A valine exposed on a helix marked the centre of this site, with nanobody side chains gathered around it. The target was a response regulatory domain-containing protein from Phyllobacterium.

Target sequence: MIVDGSPVVRKVARRIIASDTTFVTTADTGFQTIAACSVEMPDVIILDSALSDMPAPDIITQVRALPGGENSKIYLCLPEIDVTKIMRAKRAGAAGYLLKPFNRASIAEILPQVPMAG

Starting nanobody: QVQLVETGGGLVQPGGSLRLSCTASGFTSTTLIMNWVRQAPGKGLEWLSSIFESNGKITYADSVKGRFTISRDNAKNTLYLQMNSLQPDDTAVYFCARLVEPGPDEYKTYWGQGTQVTVSS

Structure prediction before any mutation:
């Protein structure tokens, strides 16, 4: 799931990530993120640090409380390194961070490795 | 005992409108979020819209903003989705879903059986 208030960022991220084996969903607010996660928990959430309606740590805390929320990998997305924001997100349950603008290489580092078919 | 039942689906022409209803019964736990979700043939689930019970906040997916309107009638224990300007891509089974809190730090999502919406000339 790509969570960002910018339609351009959501569109670029979808283009980079989408494949036959990877389904991409998007959200533009914290409330939308929580609502979407309440019905289907994503494997990976890329969460913008500067959403207008909720602080990112609060979103992470609420997602972690939802059914299946312990299993989602949540990455804080920000335009530059901010140790305070990254540490607050990690305390709330984030797995790490991702710098904007993201590209194929940076996305590849955080996507789950697909197990070989048996 | 707990049930969510969707009604109001059917066949409609492109540009047409439908109003879906979701009637809940048997719920004794606190409802946190009421949701509309759809699944098109051969596709995954797509979240559409929600109402947060705590503050009445409403939110929509980009794909339906300005065309769909979520509402509720708590006296009838019914959630509504008004769908306007329907297009063939809106063809799907539509579900309502509720996130409830049966106990402290305990959350559960209940689903309806779904109602079919087909947009075709």
């Amino acid at each position: 799931m790509i969570v960002d208030g910018s339609p351009v960022v959501r569109k670029v991220a979808r283009r980079i990530i989408a494949s036959d084996t990877t389904f991409v969903t998007t959200a533009d607010t914290g409330f939308q993120t929580i609502a979407a996660c309440s019905v289907e928990m994503p494997d990976v959430i890329i969460l913008d640090s500067a959403l207008s309606d909720m602080p990112a740590p609060d979103i992470i805390t609420q997602v972690r409380a939802l059914p299946g929320g312990e299993n989602s990998k949540i990455y804080l997305c920000l335009p530059e390194i901010d140790v305070t924001k990254i540490m607050r997100a990690k305390r709330a349950g984030a797995a790490g961070y991702l710098l904007k603008p993201f590209n194929r290489a940076s996305i590849a580092e955080i996507l789950p490795q697909v197990p070989m078919a048996g | 005992q707990v049930q969510l039942v969707e009604t109001g689906g059917g066949l409609v022409q492109p540009g047409g409108s439908l109003r879906l209803s979701c009637t809940a019964s048997g719920f004794t736990s606190t409802t946190l979020i009421m949701n509309w979700v759809r699944q098109a043939p051969g596709k995954g689930l797509e979240w559409l819209s929600s109402i947060f019970e705590s503050n009445g906040k409403i939110t929509y997916a980009d794909s339906v903003k300005g065309r769909f309107t979520i509402s509720r009638d708590n006296a009838k224990n019914t959630l509504y989705l008004q769908m306007n300007s329907l297009q063939p891509d809106d063809t799907a089974v539509y579900f309502c879903a509720r996130l409830v809190e049966p106990g402290p730090d305990e959350y559960k999502t209940y689903w309806g059986q779904g109602t079919q919406v087909t947009v075709s000339s």

All structures and binding effects described here were predicted by computation, and none was measured. Numbering is sequential along each chain and follows no antibody convention. Every mutation was in the binder.

At the start, binder Asn35, Val37, Trp47 and Trp111 surrounded that valine, target Val39. CDR2 lay against target Phe31, and CDR3 reached target Ala65, Leu66 and Pro67.

## Variant 1

Lys57Ile changed a CDR2 residue resting on target Phe31. In CDR3, Pro102Ile replaced a proline with no lasting contact, and Tyr107Arg a tyrosine against target Ala65 and Pro67. Together they were predicted to be highly beneficial, and all were carried forward. Ile57 and Arg107 kept the same partners and Ile102 found none, so the contacts did not explain the gain.

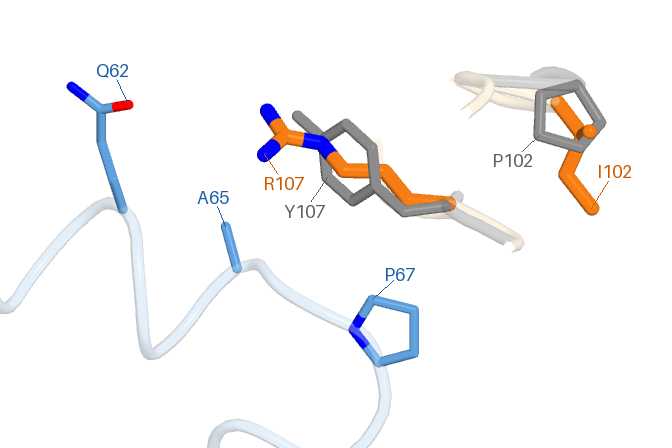
Tyr107Arg and Pro102Ile, with old side chains in gray, new ones in orange, and target Gln62, Ala65 and Pro67 in blue. In every panel, a dashed line is a polar contact in that particular model; the text goes by what most predictions agree on, which may be fewer bonds.

## Variant 2

Asn55Asp and Ala97Tyr altered residues that grazed target Phe31 and Val39, respectively, while Leu99Met altered one lying on target Leu66 and Pro67. This variant was expected to be a far weaker binder than variant 1. It could not be placed reliably on the target, and the three effects could not be separated.

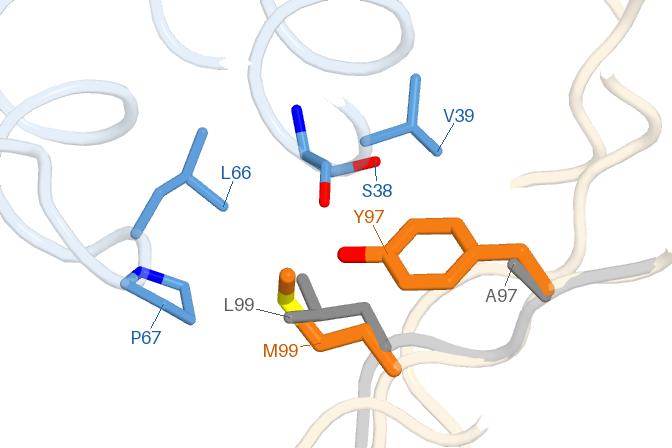
Leu99Met and Ala97Tyr overlaid on the earlier pose, with target Ser38, Val39, Leu66 and Pro67.

## Variant 3

Thr59Phe, at a CDR2 position skimming target Thr29, Phe31, Gln32 and Ala35, joined Ala97Tyr near target Val39 and Arg107Phe against target Ala65 and Pro67. The set was predicted to be very harmful. No convincing pose emerged, perhaps because three new aromatic rings crowded the interface.

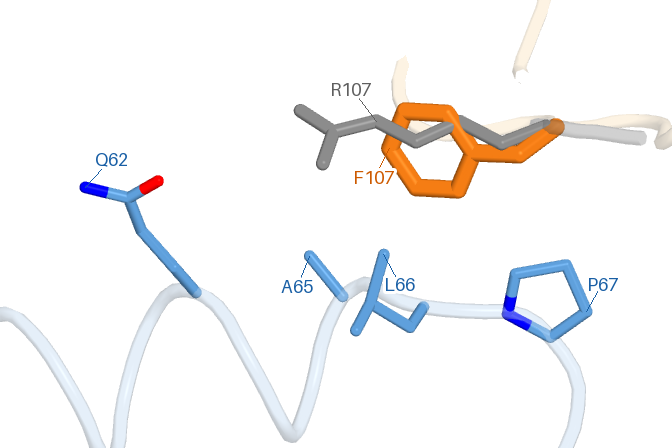
Arg107Phe overlaid on the earlier pose, with target Gln62, Ala65, Leu66 and Pro67.

## Variant 4

Asn35Pro replaced the CDR1 contact with target Val39, Ser50Arg a serine just reaching target Ala35, and Ile57Asn a contact with target Phe31. A much weaker binder was expected, with no dependable pose. Proline may have disturbed the backbone, or arginine may have lacked room.

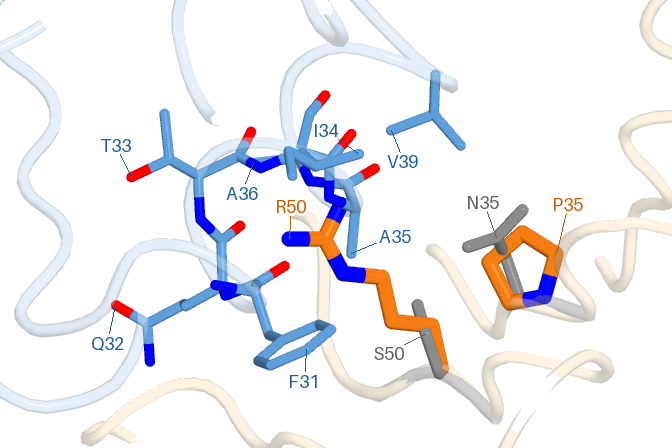
Asn35Pro and Ser50Arg overlaid on the earlier pose, with target residues including Phe31, Ala35 and Val39.

## Variant 5

Asn55Asp returned alone, at the CDR2 position brushing target Phe31. It was predicted to be strongly deleterious and left the pose uncertain, so it could have accounted for variant 2 by itself. Such a faint contact explained little, though a negative charge may be costly beside a nonpolar ring.

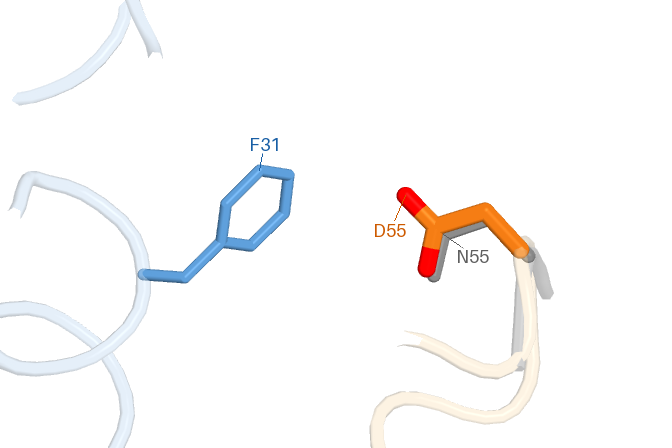
Asn55Asp overlaid on the earlier pose, with target Phe31.

## Variant 6

Ser50Ile, Phe52Val and Ile57Val all fell in CDR2. Ser50 had grazed target Ala35, Phe52 had covered target Phe31, Ile34 and Ala35, and Ile57 had leaned on Phe31. The combination was predicted to be very harmful and gave no reliable complex. Losing the broad Phe52 ring was one plausible cause.

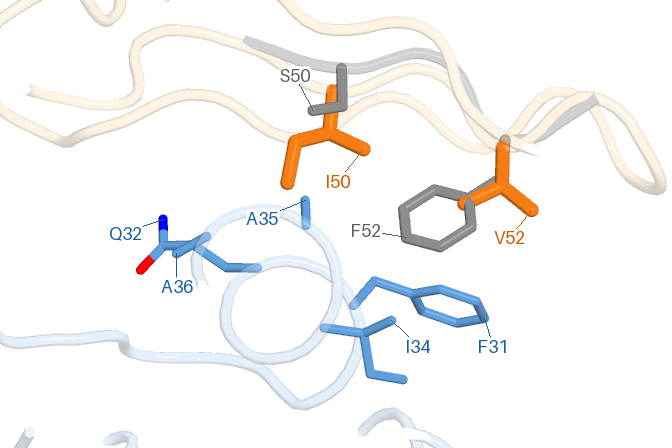
Phe52Val and Ser50Ile overlaid on the earlier pose, with target residues including Phe31, Ile34 and Ala35.

## Variant 7

Ser50Thr added a methyl group to the serine beside target Ala35. It was predicted to be neutral, and variant 1 remained the best design so far. The binder adopted a different pose, with Thr50 hydrogen-bonded to target Gln62, so this did not show that threonine fitted the original arrangement.

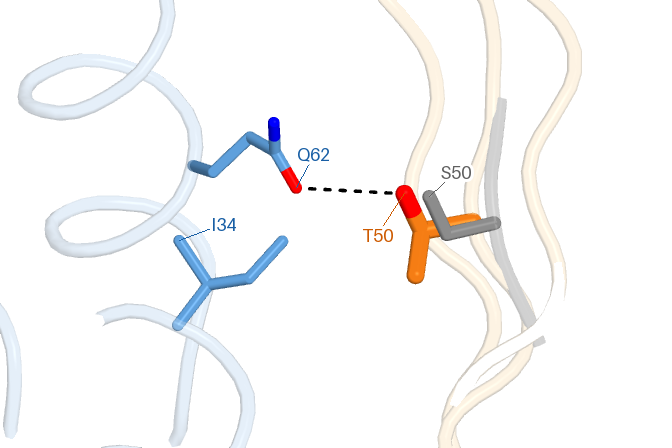
Ser50Thr with target Ile34 and Gln62, the old binder overlaid on the new pose.

## Variant 8

Glu101Leu replaced a CDR3 glutamate that had no persistent target contact. The mutation was predicted to be helpful and was kept, making this the best design so far. Leu101 had no steady partner either, so the benefit may have been indirect, through loop shape or the loss of a negative charge.

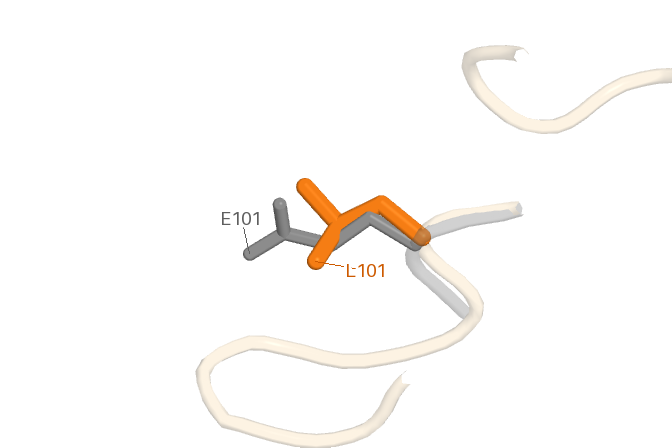
Glu101Leu, with no target residue near enough to draw.

## Variant 9

Thr59Tyr enlarged a CDR2 residue that now rested on target Gln32. The result was expected to be a weaker binder than variant 8. Tyr59 lay against target Phe31 instead, while binder Ile57 lost its contact with that ring and binder Asp62 lost its salt bridge to target Arg10. The tyrosine apparently displaced more than it contributed.

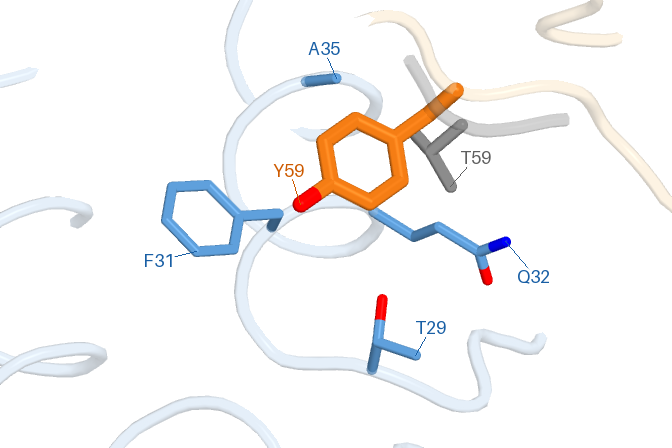
Thr59Tyr with target Thr29, Phe31, Gln32 and Ala35.

## Variant 10

Ile33Val trimmed a CDR1 residue skimming target Ile34, Ala35 and Ser38. With it came Phe52Ile, over target Phe31, Ile34 and Ala35, and Leu99Arg, against target Ser38, Leu66 and Pro67. These mutations were predicted to be severely deleterious, leaving no trustworthy pose. Removing the ring or putting a charge on a largely nonpolar patch could have been responsible.

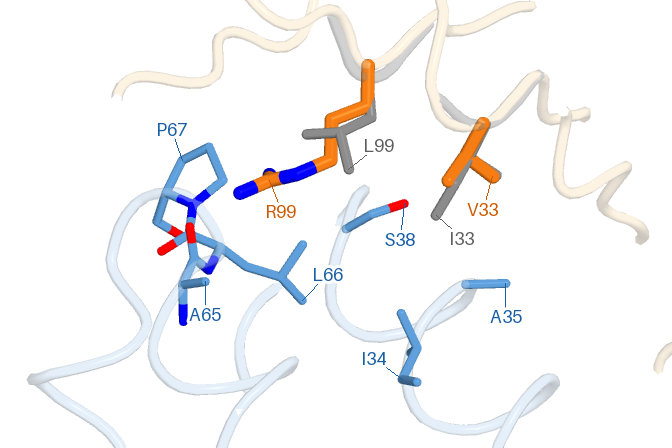
Leu99Arg and Ile33Val overlaid on the earlier pose, with target residues including Ile34, Ser38, Leu66 and Pro67.

## Variant 11

Phe52Leu changed only the ring spanning target Phe31, Ile34 and Ala35. It was predicted to be harmful. Leu52 reached just Phe31, and a new hydrogen bond from binder Thr59 to target Gln32 did not compensate. Leucine was probably too small to cover this stretch of helix.

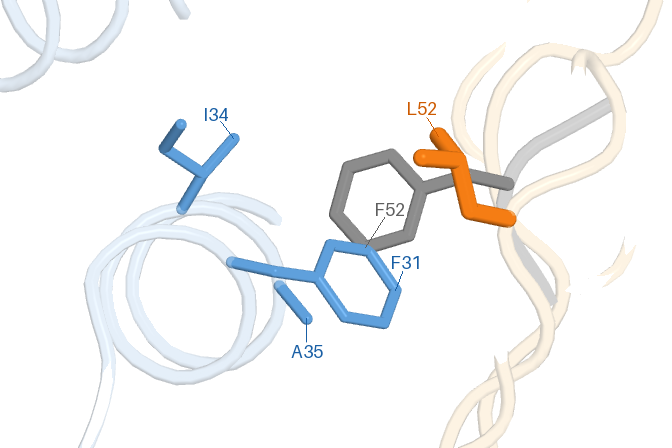
Phe52Leu with target Phe31, Ile34 and Ala35.

## Variant 12

Ile57Lys restored the original residue against target Phe31. In CDR3, Gly103Ser changed a residue without a steady partner, and Lys108Arg one that brushed target Pro67. The trio was predicted to be harmless but was not kept. Contacts at those positions persisted, and binder Arg107 regained target Pro67. Lysine's hydrocarbon stem may serve as well as isoleucine, suggesting that variant 1 owed more to its CDR3 mutations.

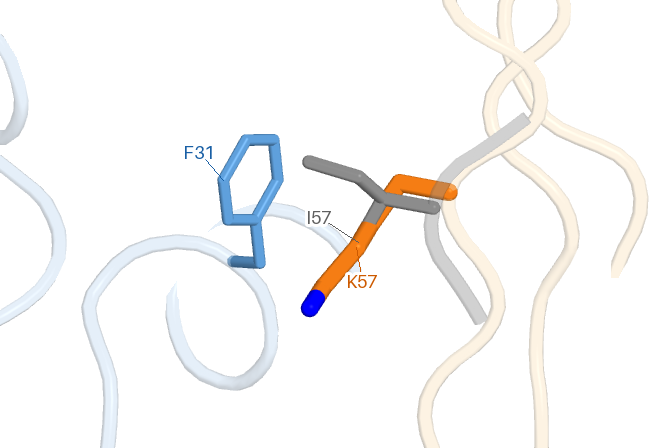
Ile57Lys with target Phe31.

## Variant 13

Met34Leu altered a CDR1 residue with no stable target contact. Its predicted effect was neutral, and methionine stayed. Binder Arg107 again picked up target Pro67, but Leu34 found no partner, probably because this position faces the nanobody's core.

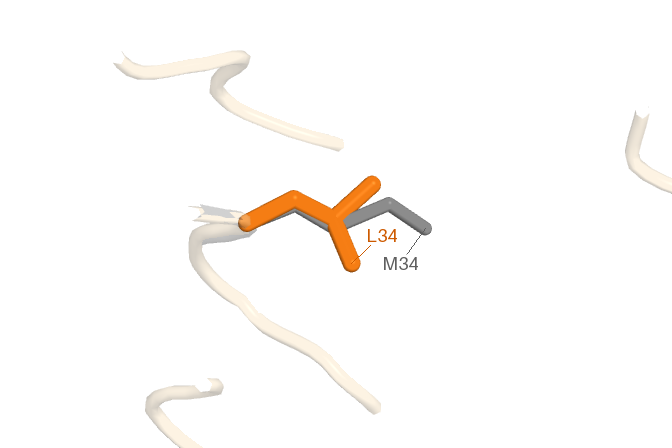
Met34Leu, with no target residue near enough to draw.

## Variant 14

Asn35Ser shortened the CDR1 side chain lying against target Val39. This was predicted to be highly deleterious, and the binder had no settled placement. Serine may have left a gap beside the valine.

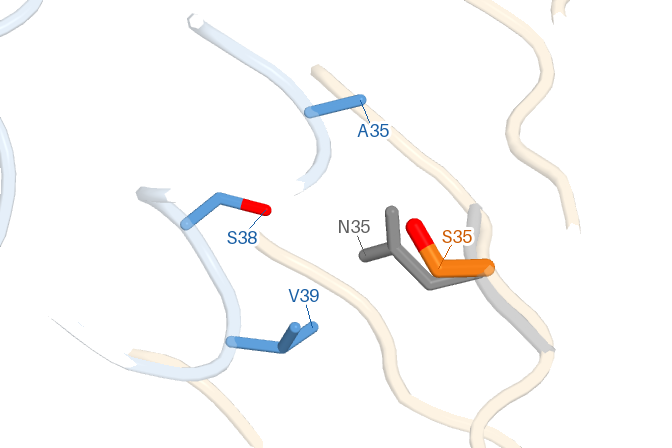
Asn35Ser overlaid on the earlier pose, with target Ala35, Ser38 and Val39.

## Variant 15

Phe52Trp enlarged the ring over target Phe31, Ile34 and Ala35, Thr59His changed a contact with target Gln32, and Leu99Thr shortened the residue on target Ser38, Leu66 and Pro67. The variant was expected to be a far weaker binder. No clear pose remained, possibly through crowding at CDR2 or lost nonpolar contact at CDR3.

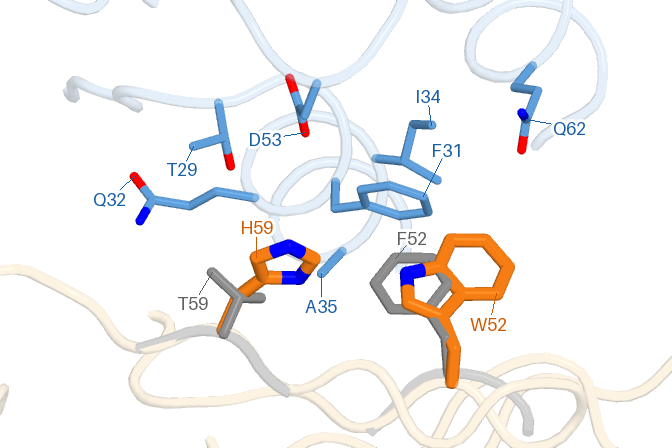
Phe52Trp and Thr59His overlaid on the earlier pose, with target residues including Phe31, Gln32, Ile34 and Ala35.

## Variant 16

Asn35Tyr put an aromatic ring where asparagine had met target Val39. It was predicted to be very harmful, with no reliable pose. Alongside the serine result, this suggested a snug space suited to asparagine's size and polar group.

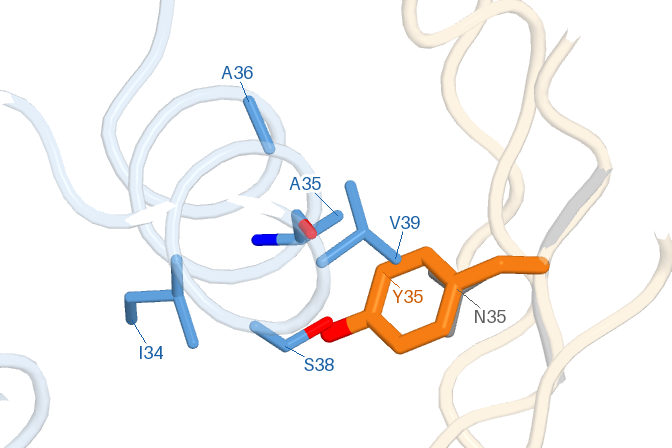
Asn35Tyr overlaid on the earlier pose, with target residues including Ala35, Ser38 and Val39.

## Variant 17

Arg107Val replaced the long, charged CDR3 side chain resting on target Ala65. A much weaker binder was expected, and its placement was uncertain. Valine may have lacked the reach or the charge that this position favored.

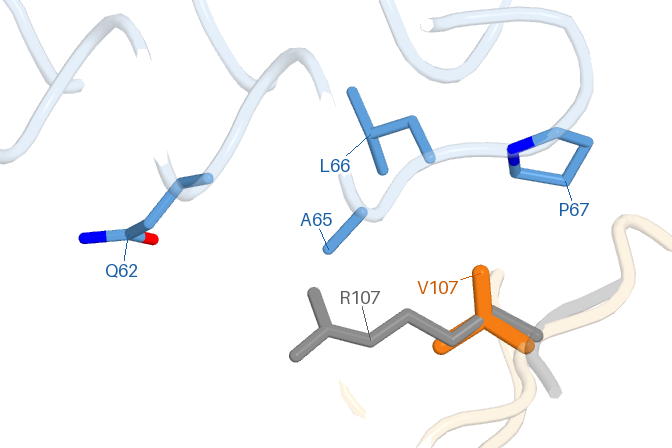
Arg107Val with target Gln62, Ala65, Leu66 and Pro67.

## Variant 18

Ile33Met changed the residue grazing target Ile34, Ala35 and Ser38, while Phe52Trp and Ile57Trp enlarged two residues touching target Phe31. Together they were predicted to be strongly deleterious. No credible complex formed, perhaps because two tryptophans could not fit around the same ring.

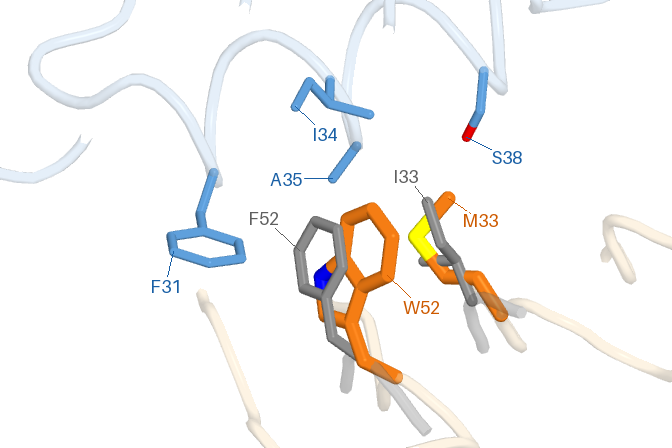
Phe52Trp and Ile33Met with target Phe31, Ile34, Ala35 and Ser38.

## Variant 19

Ile57Leu moved the branch point of a side chain on target Phe31. It was predicted to be harmless, though it was not adopted. Leu57 kept the contact, and binder Thr59 gained a hydrogen bond to target Gln32. The exact aliphatic shape seemed to matter little here.

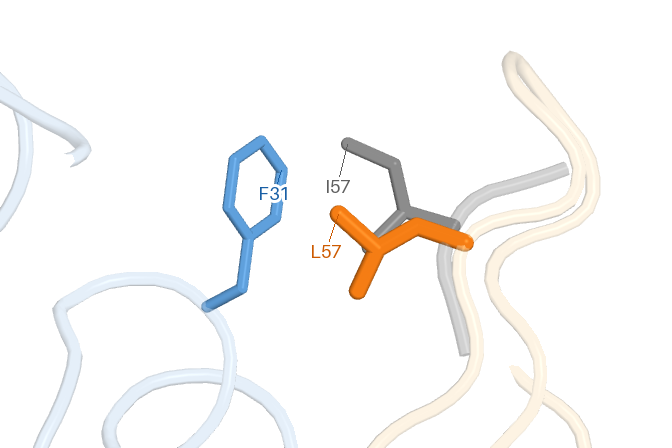
Ile57Leu with target Phe31.

## The final design and the site's preferences

Variant 8 was the best overall, carrying Lys57Ile, Glu101Leu, Pro102Ile and Tyr107Arg. It was expected to be a far stronger binder than the start, with moderate confidence in its modelled interface.

Final sequence: QVQLVETGGGLVQPGGSLRLSCTASGFTSTTLIMNWVRQAPGKGLEWLSSIFESNGIITYADSVKGRFTISRDNAKNTLYLQMNSLQPDDTAVYFCARLVLIGPDERKTYWGQGTQVTVSS

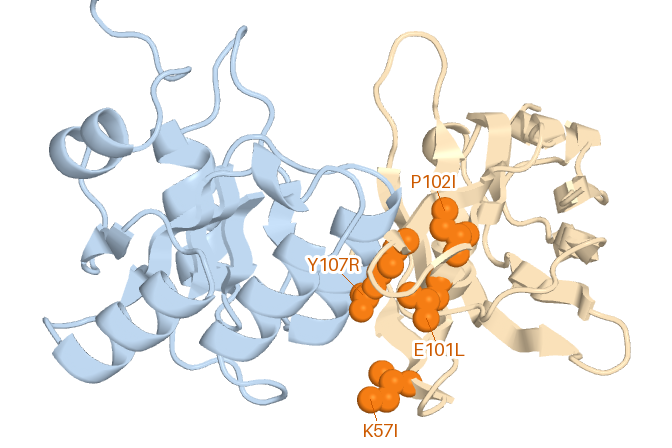
The final complex, with the target pale blue, the binder pale orange and side chains that differ from the start as orange spheres.

The predictions favored enclosing target Val39 with binder Asn35 and the hydrophobic framework residues Val37, Trp47 and Trp111. Around target Phe31, they favored phenylalanine at binder position 52 and an aliphatic stretch at 57, supplied by isoleucine, leucine or lysine. In CDR3, they favored Arg107 against target Ala65 and leucine over glutamate at 101. Binder Leu99 covered target Leu66 and Pro67 but was never mutated alone.

Polar contacts, present throughout the comparison of start and finish but never mutated, included salt bridges from binder Asp62 and Lys65 to target Arg10 and Asp28, and hydrogen bonds from binder Tyr60 and Thr109 to target Gln32 and Ser38, respectively.

In the binder, the predictions argued against serine or tyrosine at 35, leucine at 52, aspartate at 55, tyrosine at 59 and valine at 107. Every variant that replaced Asn35 or Phe52 was predicted to bind more weakly, making these the clearest residues to preserve.